The target was the HP0268 domain-containing protein from Sulfurimonas.

Target sequence: MDLKFARTDLDAKPKKADLAKLDAEVAKNDSIIFYFDRENSHKDLLELQDHYEAMGKSFYMSEVKYGLSDNDYMYQVHIMS

Starting nanobody (VHH) sequence, numbered sequentially along the chain: QLQLVESGGGLVQAGGSLRLSCTASGRFPVIGWFRQGPGKEREFVARIDWRVGIIYYADSVKGRFTISRDNAKNTLYLQMNSLKSEDTAVYYCAALLDGGFFEESDYGSWGKGTRVTVSS

Backbone model:
């Protein structure tokens, strides 16, 4: 699983989203939202969902737009206890 | 260019209250407050995901500080109640433009800060 955070500048290299640090933030917060890049694979996003649902968390993902182009989207992920 | 302007800092007695404002020149998905006390590293205070309205507080301020917003004025407020000497700091408004872990380094736009001094 190789996850990247969302970018608003598509010429920039997306930042890595380390799973252990995601887990630490989810553990600290009853409800938390992360924004993942459009270039993350479907396989990796499903693995992330399976990971948190196995821990008893709710996992909701949707595409949200941040610009004027149909290609200017990111994955909004809401993880709840 | 995104600009953030804090106001409302001042001198207040312990147990008192103060309300800080942060006026933004544009819209962002996440905006929040950090503070830096004398001789300390800057620390997270509170943030809001502006899109969904979900609010997060540092443990040290939960139950005492409240975020609110005025969408018409593009303004975020921090209501600080039951102030303690430990709350003495420069308070910074910051905006997160990209995705990240919500650490200080993930915030791409910062105000100049407003000073709060809590006297015993």
């Amino acid at each position: 699983m190789d996850l990247k955070f969302a970018r608003t500048d598509l010429d920039a290299k997306p930042k890595k989203a380390d799973l252990a640090k995601l887990d630490a933030e989810v553990a600290k917060n009853d409800s938390i939202i992360f924004y993942f890049d459009r270039e993350n694979s479907h396989k990796d996003l499903l693995e992330l969902q399976d990971h948190y649902e196995a821990m008893g968390k709710s996992f909701y993902m949707s595409e949200v737009k941040y610009g004027l182009s149909d290609n200017d989207y990111m994955y909004q992920v809401h993880i709840m206890s | 260019q995104l600009q953030l302007v804090e106001s409302g800092g001042g001198l207040v007695q312990a147990g008192g209250s103060l309300r800080l404002s942060c006026t933004a020149s544009g819209r962002f998905p996440v905006i929040g407050w950090f503070r830096q006390g004398p001789g300390k590293e800057r620390e997270f205070v509170a943030r809001i995901d502006w899109r969904v309205g979900i609010i997060y507080y540092a443990d040290s301020v939960k139950g005492r500080f409240t975020i609110s917003r005025d969408n018409a004025k593009n303004t975020l407020y921090l209501q600080m109640n039951s102030l303690k000497s430990e709350d003495t700091a420069v308070y910074y408004c910051a905006a997160l433009l990209d995705g990240g872990f919500f650490e200080e380094s993930d915030y791409g736009s910062w105000g100049k800060g407003t000073r709060v001094t809590v006297s015993s």

All structures and changes in binding described here were computational predictions, and none was measured in the laboratory.

The first candidate carried the binder mutation Gly99→Val, which was predicted to destabilize the complex severely. In the starting design, Gly99 formed a backbone-to-backbone hydrogen bond with target Ala6. With valine, the nanobody could not be placed reliably on the target. So close an approach of the main chains may have left little room for a branched side chain, and the starting sequence remained the working design.

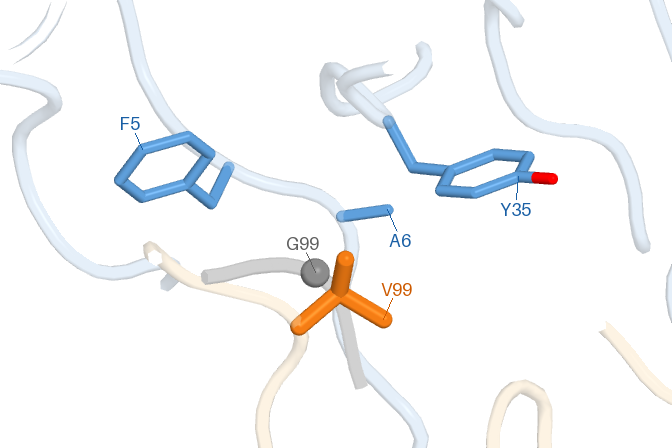
Gly99→Val in the binder, with the old side chain in gray, the new one in orange and target Phe5, Ala6 and Tyr35 in blue. Dashes in these pictures mark polar contacts in a single prediction; the text goes by what most predictions agree on, which may be fewer bonds.

With Phe102→Ile in the binder, predicted binding was much weaker. The phenylalanine had rested against Ile32 and Phe34, on a strand of the target, whereas the mutant had no dependable binding mode. Isoleucine is also hydrophobic, which suggested that this patch called for the reach or flat face of the ring.

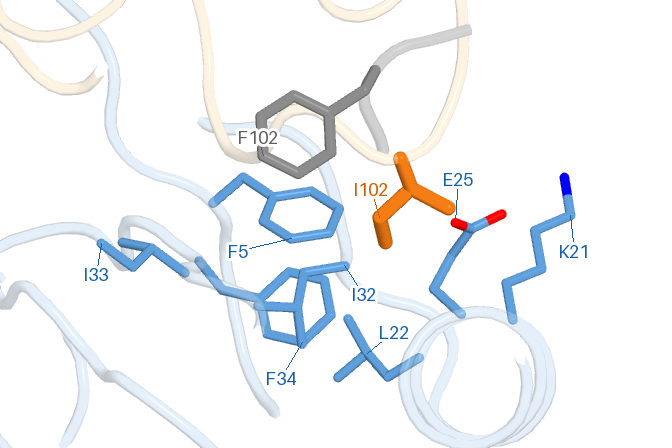
Phe102→Ile, shown with target residues including Leu22, Ile32 and Phe34.

The binder mutation Asp98→Phe was expected to reduce affinity sharply. Aspartate had lain against target Arg7 and hydrogen-bonded to the backbone and side chain of target Thr8. A phenyl ring cannot make those bonds and may have been too bulky for this loop, although the modelled complex was too uncertain to show where it went.

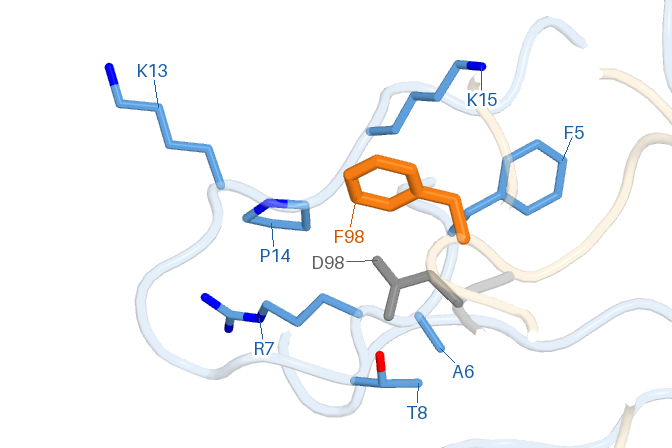
Asp98→Phe, shown with target residues including Arg7, Thr8 and Lys15.

Predicted binding was also greatly reduced by Gly100→Met. The binder's glycine had only grazed target Phe5 and Phe34, and the methionine variant yielded no trustworthy arrangement of the chains. The long side chain may have crowded the interface or disfavored a loop conformation that glycine adopts easily.

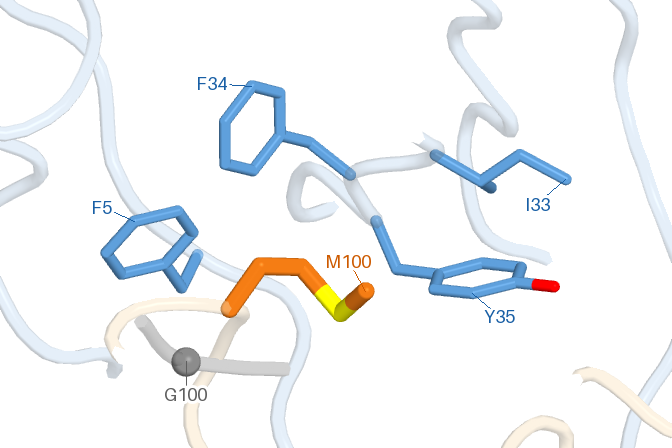
Gly100→Met beside target Phe5, Ile33, Phe34 and Tyr35.

The next candidate, Asp106→Glu, was predicted to destabilize the complex substantially. Binder Asp106 had formed a salt bridge with target Lys15, and glutamate offered the same charge on a slightly longer side chain. Because the mutant's position on the target was unresolved, the contacts did not explain why so conservative a change cost so much.

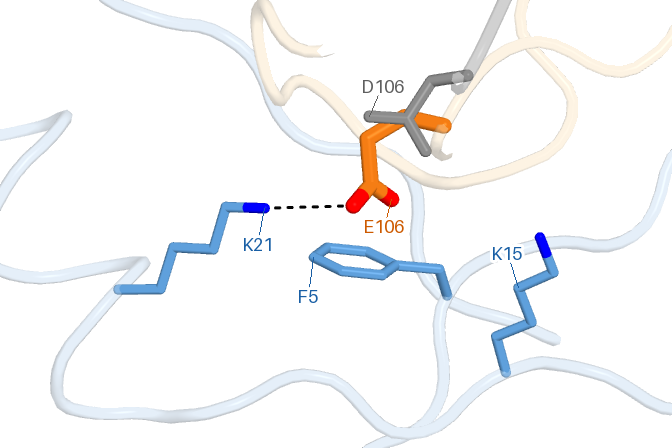
Asp106→Glu, shown with target Phe5, Lys15 and Lys21.

With Pro29→Leu in the binder, predicted binding was much stronger. Proline had made no consistent contact, whereas leucine packed against Tyr35 and Met74 on the target's strands. In addition, binder Arg27 gained a hydrogen bond to the backbone of target Tyr66, and binder Asp49 came to rest against target Tyr35. Covering this hydrophobic patch probably contributed, as perhaps did freeing the backbone from proline's constraint. This candidate became the working design.

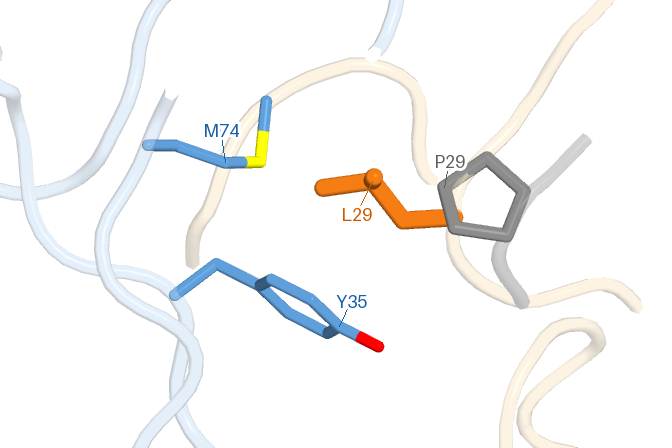
Pro29→Leu beside target Tyr35 and Met74.

On that background, Phe101→Leu left predicted binding essentially unchanged. The binder's ring had touched target Phe5, Ala17, Asp18, Lys21, Leu22 and Phe34, of which leucine retained Phe5, Lys21 and Leu22. Binder Glu103 lost its salt bridge to target Lys21 but also escaped the like charge of target Glu25, while binder Tyr56 met target Asn29. A smaller hydrophobic residue thus appeared sufficient, although the mutation was not carried forward.

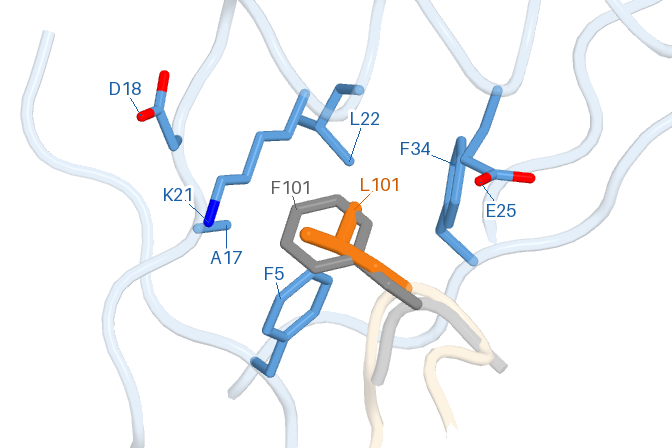
Phe101→Leu among target residues including Phe5, Lys21, Leu22 and Phe34.

Gly99→Glu was expected to reduce affinity greatly relative to the working design. The glutamate touched target Ala6 and Tyr35 and made a backbone hydrogen bond to target Lys15, but the main-chain bond with Ala6 was gone. Although other contacts appeared, binder Leu29 left target Tyr35 and Met74, and binder Arg27 lost its bond to target Tyr66. Together with the valine result, this suggested that a side chain at position 99 disturbed the seating of the nanobody.

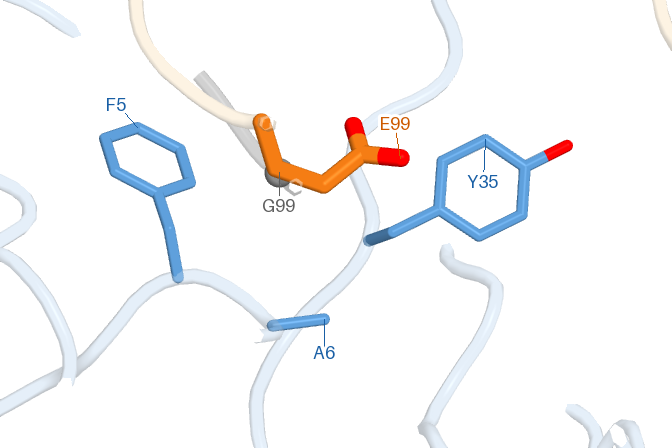
Gly99→Glu, shown with target Phe5, Ala6 and Tyr35.

At the neighboring binder position, Gly100→Glu gave weaker predicted binding. Where glycine had lightly brushed target Phe5 and Phe34, glutamate lay against target Lys15 and formed a salt bridge with it, while the bridge between binder Glu103 and target Lys21 disappeared. Since methionine had also been unfavorable, the small size or flexibility of glycine probably mattered more than a new charge pair.

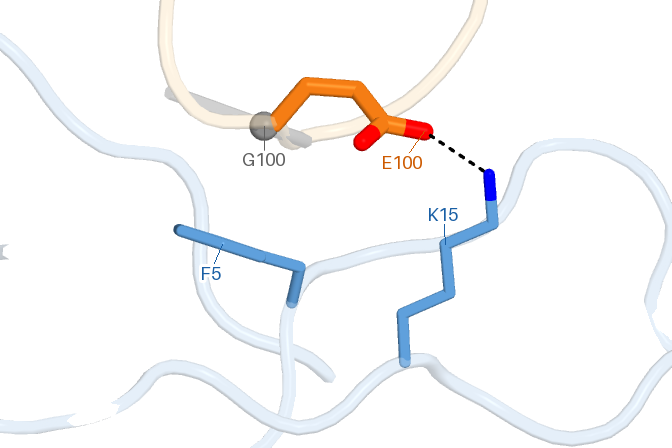
Gly100→Glu beside target Phe5 and Lys15.

The candidate bearing Phe102→Leu was predicted to destabilize the complex markedly. Leucine failed to replace the ring's packing against target Ile32 and Phe34 and found no other lasting contact, and binder Ile54 also parted from target Ile33. Both aliphatic replacements had therefore fared poorly, consistent with a need for a large aromatic surface at this site.

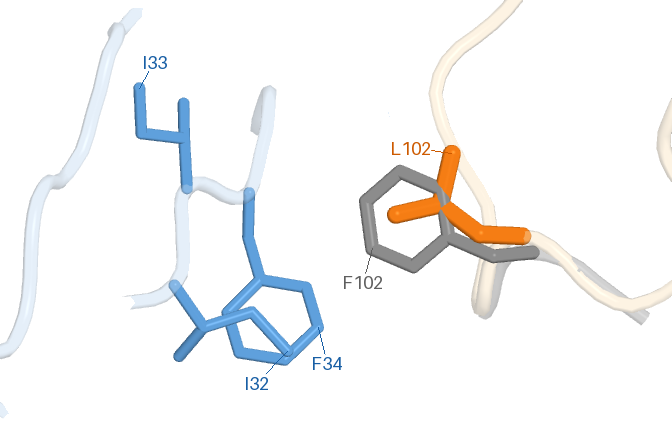
Phe102→Leu, shown with target Ile32, Ile33 and Phe34.

Predicted binding was about the same after Arg27→Phe. The binder's hydrogen bond to the backbone of target Tyr66 gave way to packing against target Thr8, Tyr66 and Met74. Among other shifts, binder Asp49 stopped packing against target Tyr35, and binder Arg51 lost a hydrogen bond to the backbone of target Lys65. Gains and losses seemed to balance, and the working design kept arginine.

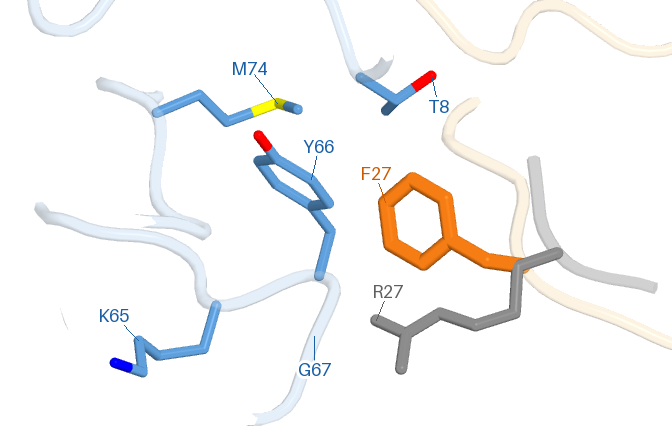
Arg27→Phe among target residues including Thr8, Tyr66 and Met74.

Asp98→Gly was expected to have little effect on affinity. Glycine gave up the aspartate's packing against target Arg7 and its hydrogen bonds to target Thr8, and only skimmed that loop. Meanwhile, target Tyr66 gained a backbone hydrogen bond from binder Leu97 and lost its bond with binder Arg27. The aspartate's contacts were apparently dispensable when a flexible residue allowed the loop to adjust, but the mutation was not adopted.

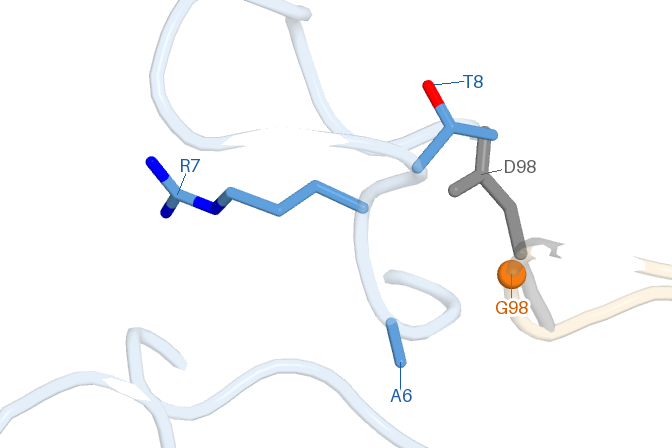
Asp98→Gly beside target Ala6, Arg7 and Thr8.

For Arg51→Tyr, predicted binding was reduced. The binder's arginine had lain against target Val64 and hydrogen-bonded to the backbone of target Lys65, whereas tyrosine made only glancing contact with target Tyr35. A long, flexible side chain ending in hydrogen-bond donors probably reached this strand more readily than a rigid ring. A new contact between binder Tyr56 and target Asn29 did not make up the difference.

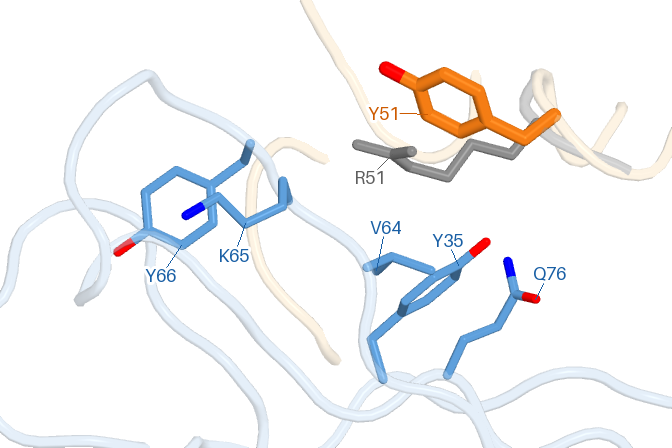
Arg51→Tyr, shown with target residues including Tyr35, Val64 and Lys65.

The binder mutation Leu97→Gly was predicted to stabilize the complex. Leucine had scarcely reached target Thr8, while glycine formed a backbone hydrogen bond to target Tyr66. Binder Arg51 also gained packing against target Tyr35, although binder Glu103 lost its salt bridge with target Lys21. Removing a little-used side chain may have let the main chain settle closer to the target. The mutation joined Leu29 in the working design.

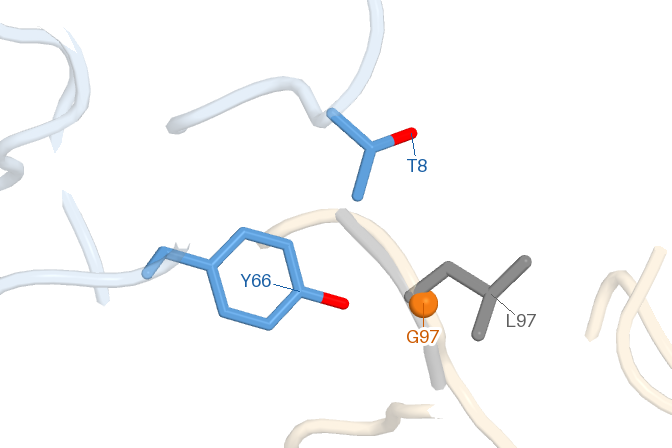
Leu97→Gly, shown with target Thr8 and Tyr66.

Against this updated working design, Asp49→Ile gave weaker predicted binding. Isoleucine preserved the packing against target Ile33 and Tyr35 but could not reproduce the aspartate's hydrogen bond to Tyr35, and binder Arg51 lost contact with that same tyrosine. Even on a largely hydrophobic surface, the tyrosine hydroxyl appeared to benefit from a polar partner.

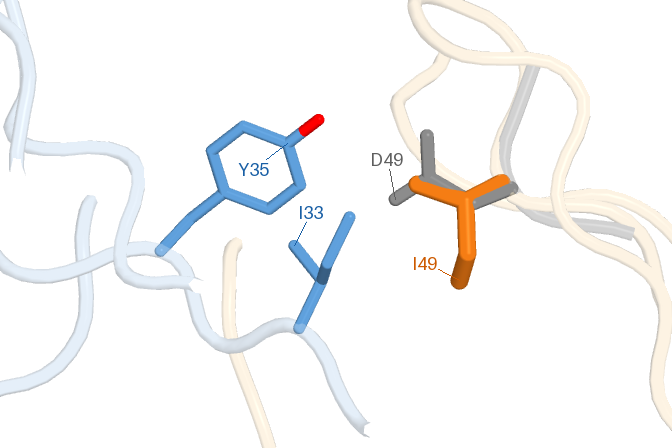
Asp49→Ile beside target Ile33 and Tyr35.

Asp98→Gln was expected to reduce affinity. Glutamine lost the aspartate's hold on target Arg7 and Thr8 and made only marginal contact with target Ala6 and Lys15. Gains elsewhere, including a backbone hydrogen bond from binder Gly97 to target Thr8, did not compensate. Although the backgrounds differed, the results at position 98 suggested that a short polar side chain or none could be accommodated, while larger ones fitted poorly.

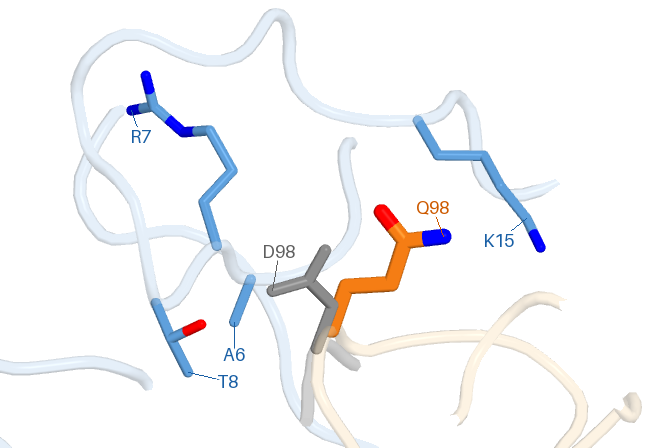
Asp98→Gln, shown with target Ala6, Arg7, Thr8 and Lys15.

With Leu96→Gln in the binder, predicted binding was improved. Neither residue touched the target consistently, so direct contacts did not explain the result. Binder Arg27 gained packing against target Tyr66, as did binder Ile54 against target His78, which may have reflected an indirect effect on loop conformation. The mutation was retained.

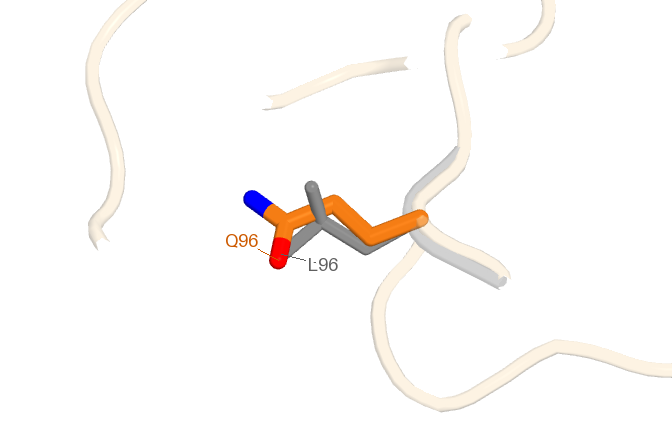
Leu96→Gln in the binder, with no target residue near enough to be drawn.

This candidate, combining Pro29→Leu, Leu96→Gln and Leu97→Gly, ranked best in the series. Its predicted binding was far stronger than that of the starting design, and its interface was modelled with confidence.

Final sequence: QLQLVESGGGLVQAGGSLRLSCTASGRFLVIGWFRQGPGKEREFVARIDWRVGIIYYADSVKGRFTISRDNAKNTLYLQMNSLKSEDTAVYYCAAQGDGGFFEESDYGSWGKGTRVTVSS

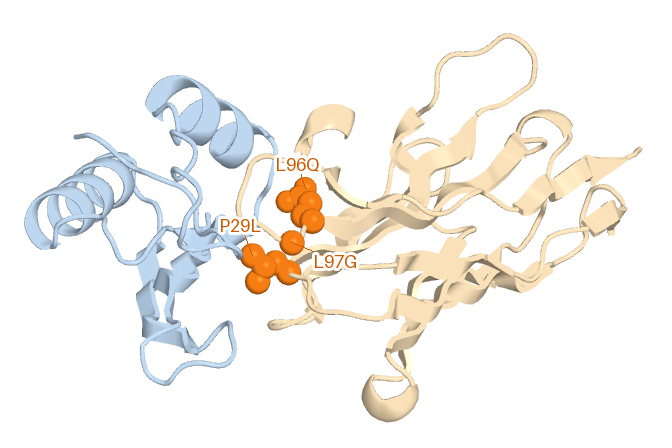
The whole final complex, with the target in pale blue, the binder in pale orange and the side chains that differ from the start as orange spheres.

Overall, the predictions favored a binder that covered the target's hydrophobic patches with side chains of suitable shape. Leucine at binder position 29, against target Tyr35, Tyr66 and Met74, brought the largest gain. Position 102, over target Ile32 and Phe34, strongly preferred phenylalanine to leucine or isoleucine, whereas position 101, facing target Phe5 and the helix bearing Lys21 and Leu22, accepted phenylalanine or leucine. Binder Val52, Ile54 and Tyr56 extended the interface across target Ile33, His78, Asn29 and Ser31 but were not varied.

Among polar contacts, the predictions favored binder Asp49 as a partner for target Tyr35 and binder Arg51 reaching the backbone of target Lys65. Position 27, beside target Tyr66, accepted arginine or phenylalanine. The salt bridge from binder Glu103 appeared expendable, while binder Asp106 was preferred to glutamate for reasons that remained unclear.

In the binder's long loop, the predictions favored glutamine over leucine at 96, followed by small residues: glycine at 97 and 99 for backbone hydrogen bonds to target Tyr66 and Ala6, aspartate or glycine at 98 beside target Thr8, and glycine at 100. The main changes to avoid were added bulk at positions 98 to 100, loss of the aromatic ring at 102, and loss of the hydrogen bonds made at 49 and 51.